Shaping a minibinder against a bacterial PAAR motif protein

The target was a bacterial PAAR motif protein, from a family known for capping the spike of the type VI secretion system. Its binding site consisted of a short strand and the loops around it, where hydrophobic side chains lay among arginines.

The target sequence, possibly one domain of the full protein: MTGPIVHVGAAITCTHGGPVTVVPGSPRVLVSGMPVATMVDQFIVAGCVFQLVPPTPHPCVLIQWLTPATRVFANGAPVITQTSIGLGLAPDQAPQGPPIVASTQPRVLAQ

The starting design, a 63-residue minibinder: SGDDAEVKVRITKKDKDGEEQSLKVIVTKKLAKALKKFAKENQSDDADEFFALVLTFIAENEQ

All structures and binding effects described here were computed, and none were measured. The binder's second strand paired with the target backbone from Arg71 to Asn75, while its second helix lay against the target loops bearing Val29 and Val108. Each mutant was built on, and compared with, the best design so far.

The first mutant carried p.Glu6Ile in the binder's first strand, where the glutamate had formed a salt bridge with target Arg71. Predicted affinity was lower, and the starting design stayed. The complex could not be modelled with confidence, but an isoleucine offers nothing polar to an arginine, which may explain the loss.

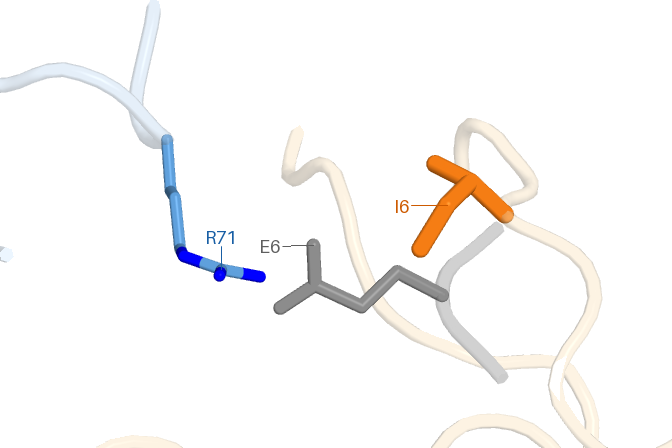
The p.Glu6Ile replacement beside target Arg71, with the old side chain gray, the new one orange and target residues blue, as in all close-ups. Dashes in these pictures mark polar contacts in a single prediction; some don't hold up in repeat predictions, and the text doesn't count them.

Next, p.Val25Tyr was paired with p.Leu55Ile. Binder Val25, in the second strand, had rested on target Val72, and Leu55, in the second helix, on target Val108. The pair lowered predicted affinity and was dropped. No reliable binding arrangement emerged, and either the larger ring or the changed branching could have been responsible.

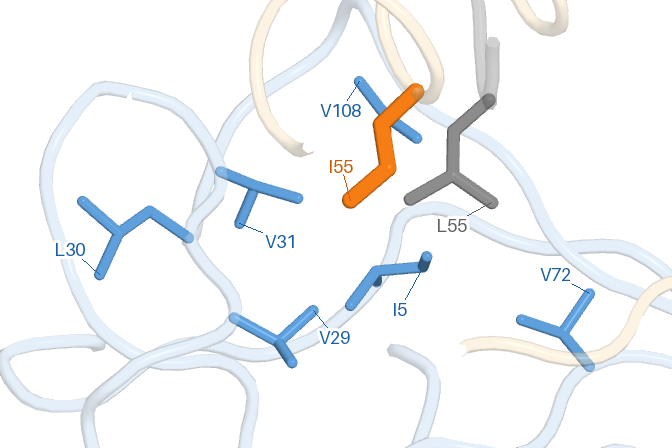
The p.Leu55Ile replacement with target Ile5, Val29, Leu30, Val31, Val72 and Val108.

The replacement p.Val25Trp changed only the binder valine that lay against target Val72. This mutant also had lower predicted affinity than the starting design, and its placement was uncertain. With tyrosine and tryptophan both appearing in weaker designs, the position plausibly lacked room for an aromatic ring.

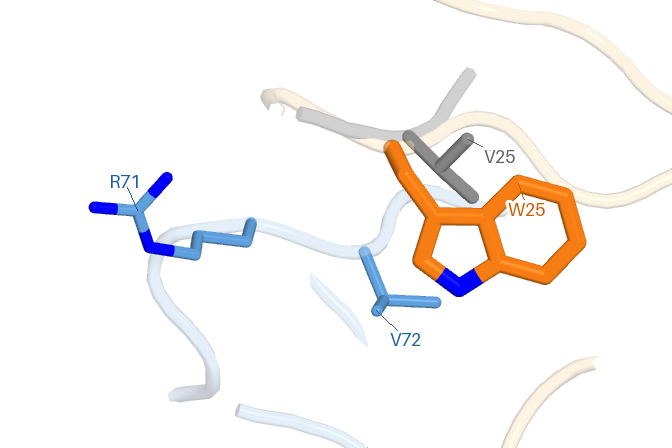
The p.Val25Trp replacement near target Arg71 and Val72.

Toward the end of the binder's second helix, p.Ala59Ser altered a residue that had touched target Leu109. Predicted affinity was higher, making this the best design so far. The serine hydrogen-bonded to the backbone of target Arg107 and Leu109 and sat against Val108. A small hydroxyl side chain probably suited the loop's exposed backbone groups. Elsewhere, binder Lys16 now lay near the similarly charged target Arg28.

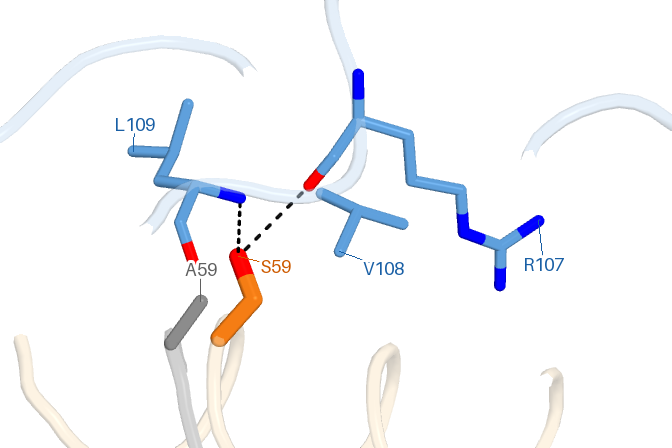
The p.Ala59Ser replacement with target Arg107, Val108 and Leu109.

In the same helix, p.Asp48Ser replaced an aspartate that had leaned on target Leu30. Predicted affinity rose again, and the serine was carried forward. It preserved the Leu30 contact and added a hydrogen bond to the backbone of target Arg28. That bond may have helped, as may the removal of a charge from beside a hydrophobic side chain.

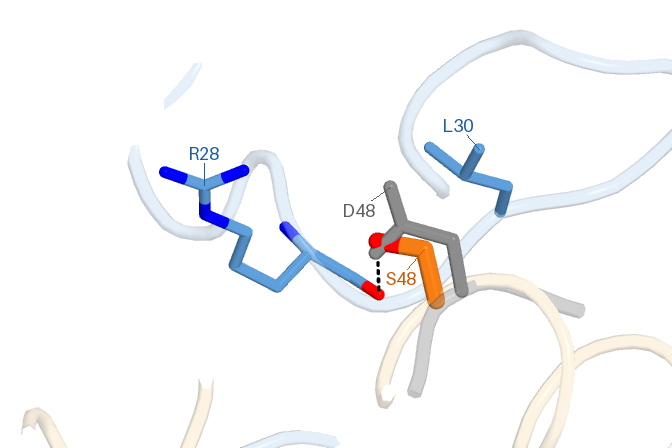
The p.Asp48Ser replacement with target Arg28 and Leu30.

Binder Asp15, in the first strand, lay against target Arg28 and formed a salt bridge with it until p.Asp15Gln neutralized the position. Predicted affinity was far lower, so the aspartate stayed. The glutamine made no lasting contact with the target, and target Arg71 also switched salt-bridge partners from binder Glu6 to Asp4. The charge pairing with Arg28 seemed to be an important anchor.

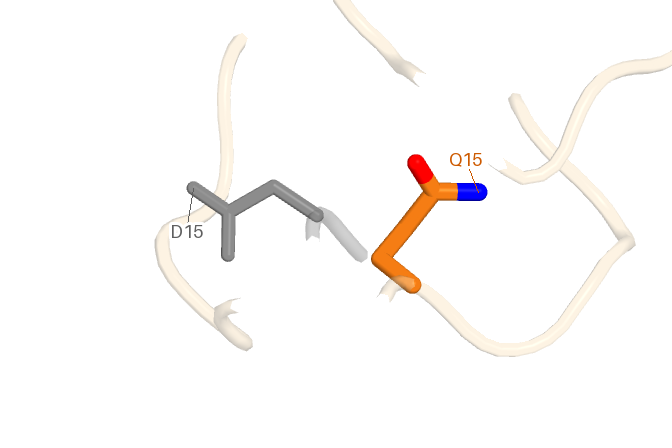
The p.Asp15Gln replacement, with the old binder laid onto the new pose and no target residue close enough to draw.

Another mutant combined p.Lys16Leu with p.Leu55Ile. The binder's loop lysine had been close to the positive charge of target Arg28, while Leu55 by now only grazed target Val29, Leu30, Val31, Val72 and Val108. Predicted affinity fell sharply, and neither replacement was kept. Leu16 had no stable target contact, and Ile55 settled against target Ile5, Val31 and Val108. Less repulsion and more packing would ordinarily help, so the contacts did not explain the result.

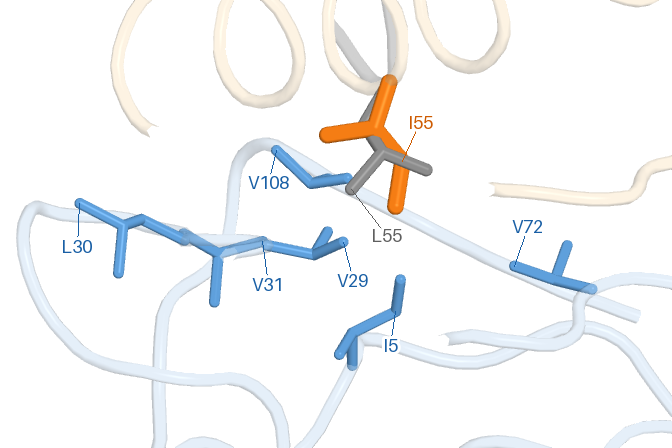
The p.Leu55Ile replacement among target Ile5, Val29, Leu30, Val31, Val72 and Val108.

In the binder's second strand, p.Gln21Tyr came with p.Leu23Val. Gln21 had rested on target Arg28 and hydrogen-bonded to Asn75, whereas Leu23 had brushed target Val72 and Phe73. The outcome was a much lower predicted affinity, and the pair was discarded. The tyrosine spread across target Ser26 through Val29, and the valine met target Val29. Gone were the bond to Asn75 and the one from binder Ser48 to the Arg28 backbone. The new packing may not have repaid those losses, though neither replacement was tested alone.

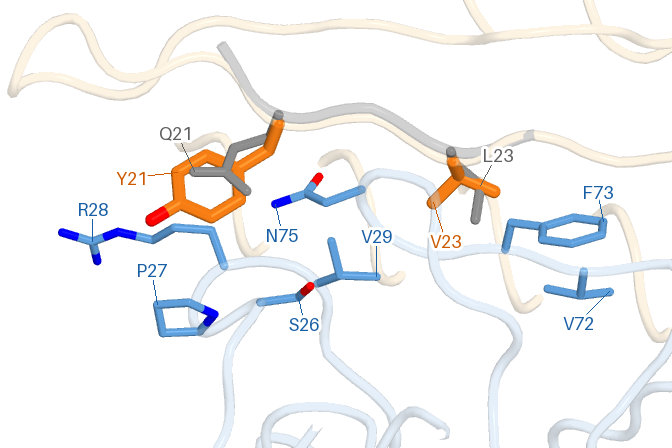
The p.Gln21Tyr and p.Leu23Val replacements with target Ser26, Pro27, Arg28, Val29, Val72, Phe73 and Asn75.

With p.Glu6Gln, the binder's salt-bridge partner for target Arg71 became an amide of similar size. Predicted affinity was about the same, and the glutamate remained. The glutamine still reached Arg71, now through a hydrogen bond. Alongside the isoleucine result, this suggested that a polar partner mattered more here than a full charge.

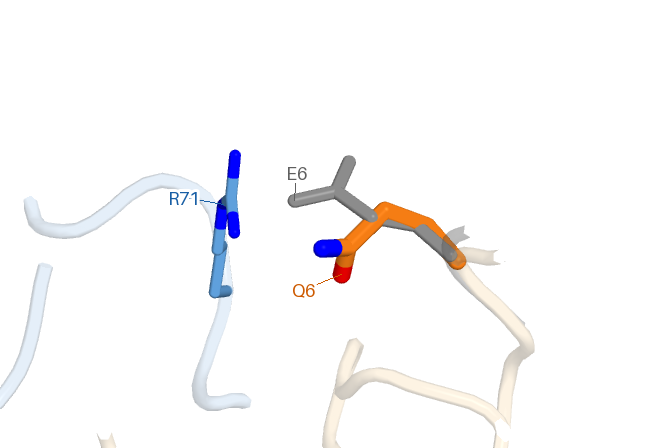
The p.Glu6Gln replacement beside target Arg71.

The replacement p.Lys24Ile fell in the binder's second strand, where the lysine had shared a backbone hydrogen bond with target Phe73 and lain against it. The mutant had far lower predicted affinity and was set aside. Isoleucine made the same kinds of contact, leaving the drop unexplained. Lysine's long, flexible chain may simply have fitted the ring better than a branched one.

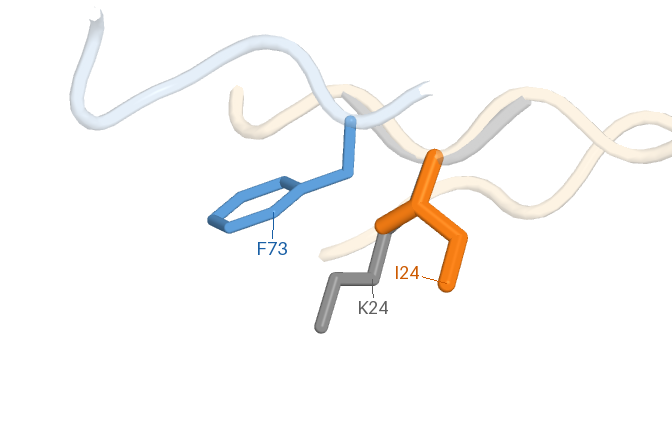
The p.Lys24Ile replacement beside target Phe73.

Binder Ser48, bonded to the target Arg28 backbone and touching Leu30, was lengthened by p.Ser48Gln. Predicted affinity hardly moved, so serine was retained. Glutamine lay against both target residues without the hydrogen bond. That bond was apparently replaceable, and the advantage over the original aspartate may have come from being uncharged.

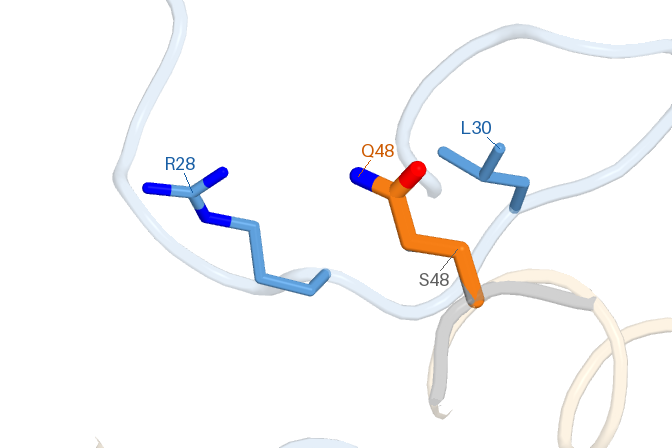
The p.Ser48Gln replacement with target Arg28 and Leu30.

Then p.Ser59Gly removed the binder side chain that had bonded to the backbone of target Arg107 and Leu109 and touched Val108. A large fall in predicted affinity followed, and the serine stayed. Glycine made only glancing contact with Arg107 and Val108, although binder Leu55 now pressed on target Val108. Losing the hydroxyl probably hurt, and glycine also tends to destabilize helices.

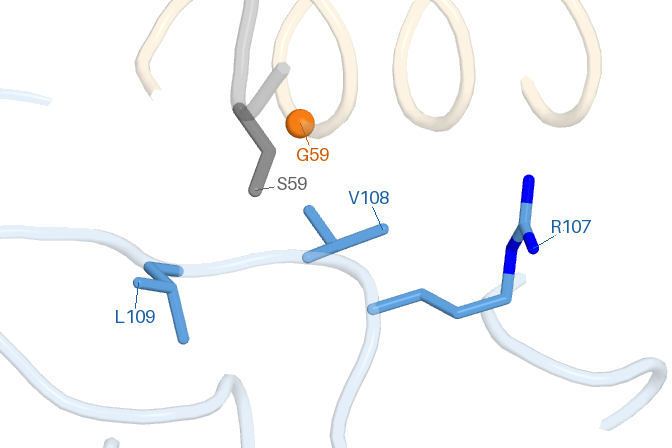
The p.Ser59Gly replacement with target Arg107, Val108 and Leu109.

The following mutant joined p.Gln43Ala with p.Thr56Glu. Gln43, in a binder loop, had no regular target contact, while Thr56, in the second helix, lay against target Arg107. Predicted affinity was higher, and both replacements entered the best design so far. Ala43 likewise stayed clear of the target, and Glu56 formed a salt bridge with Arg107. The new charge pair was a plausible reason, but its effect was never separated from that of the alanine.

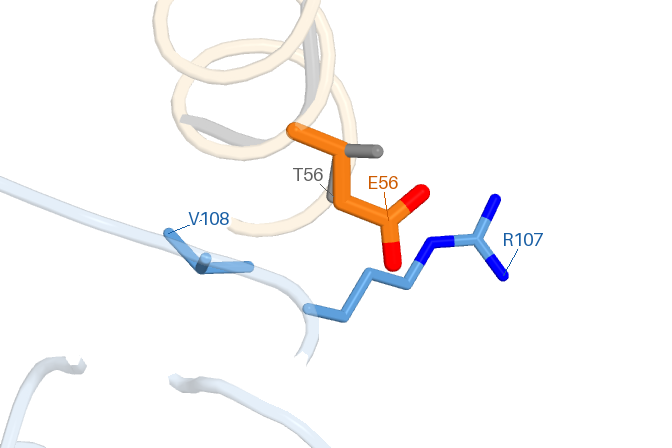
The p.Thr56Glu replacement with target Arg107 and Val108.

The replacement p.Ser59Ile put a hydrophobic side chain where the binder's serine had met target Val108 and bonded to the backbone on either side. This gave lower predicted affinity and was not adopted. Isoleucine rested on target Leu109, and the binder shifted. Binder Ile26, Glu49 and Leu55 gained contacts with target Phe73, Arg107 and Val72, respectively, while binder Asp15 lost its packing and Ser48 its hydrogen bond at target Arg28. Since serine also outdid alanine and glycine, the position seemed to favor a small hydrogen-bonding group.

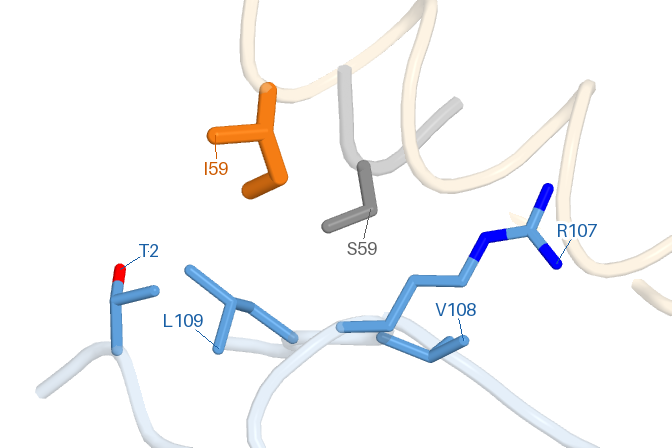
The p.Ser59Ile replacement with target Thr2, Arg107, Val108 and Leu109.

In the binder's second strand, p.Ser22Thr added a methyl group to a residue whose backbone hydrogen-bonded with target Asn75. Predicted affinity was essentially unchanged, and serine stayed. Threonine preserved the bonds, probably because they depended on the binder's main chain.

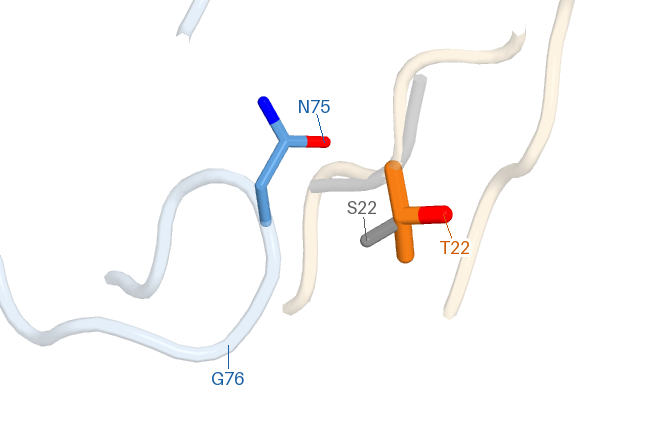
The p.Ser22Thr replacement with target Asn75 and Gly76.

A further mutant combined p.Leu23Ile with p.Leu55Asn. Binder Leu23 had lightly touched target Val72 and Phe73, and Leu55 had skimmed target Val29, Leu30, Val31, Val36, Val72 and Val108. Predicted affinity came out far lower, so both leucines were kept. Ile23 grazed target Val29 and Phe73, Asn55 hydrogen-bonded to the target Leu30 backbone, and binder Glu56 gained contact with target Val108. Burying an amide among hydrophobic residues may have been costly, but the change at position 23 could also have contributed.

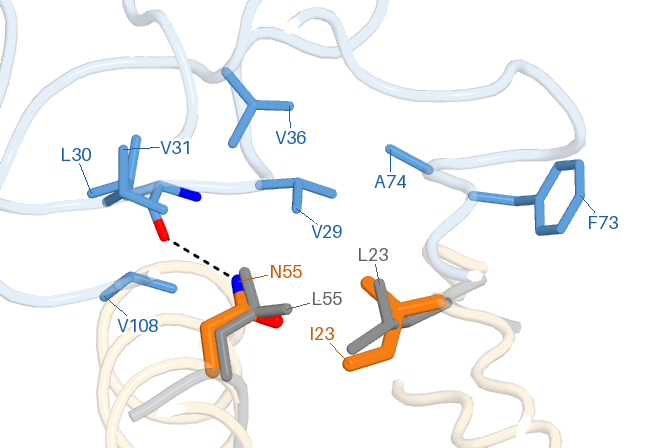
The p.Leu55Asn and p.Leu23Ile replacements with target Val29, Leu30, Val31, Val36, Phe73, Ala74 and Val108.

The overall best design carried p.Gln43Ala, p.Asp48Ser, p.Thr56Glu and p.Ala59Ser. Its predicted affinity was far higher than that of the starting design, and its interface was modelled with confidence.

The final sequence: SGDDAEVKVRITKKDKDGEEQSLKVIVTKKLAKALKKFAKENASDDASEFFALVLEFISENEQ

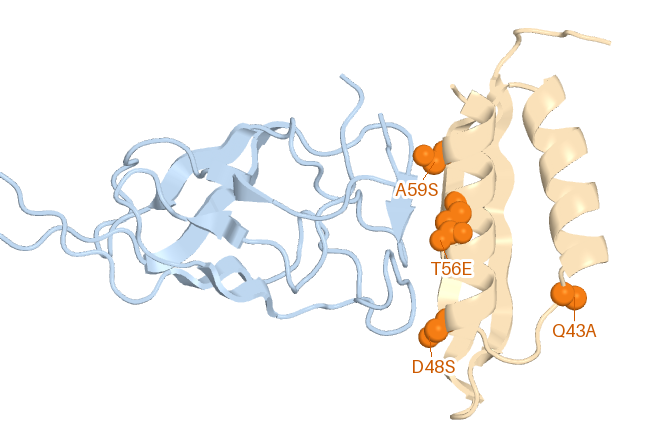
The whole final complex, with the target pale blue, the binder pale orange and the side chains that differ from the start as orange spheres.

The predictions favored a binder strand that paired through Ser22, Lys24 and Ile26 with target Asn75, Phe73 and Arg71. Binder position 22 accepted serine or threonine, while position 24 preferred lysine to isoleucine. Compact binder Val25 lay on target Val72, Phe51 covered target Val29, and Gln21 linked target Arg28 and Asn75.

Around that strand, the predictions favored partners for the target's arginines: binder Asp15 and Asp17 for Arg28, glutamate or glutamine at position 6 for Arg71, and Glu56 with the original Glu60 for Arg107. In the binder's helix, they favored a neutral polar residue at position 48 and serine at 59, within reach of the target backbone.

The predictions argued against neutralizing binder Asp15, making position 6 hydrophobic, putting an aromatic ring at 25, or using glycine or isoleucine at 59. Every mutant that replaced binder Leu23 or Leu55 also had lower predicted affinity, so keeping both was the favored choice, although neither was ever changed alone.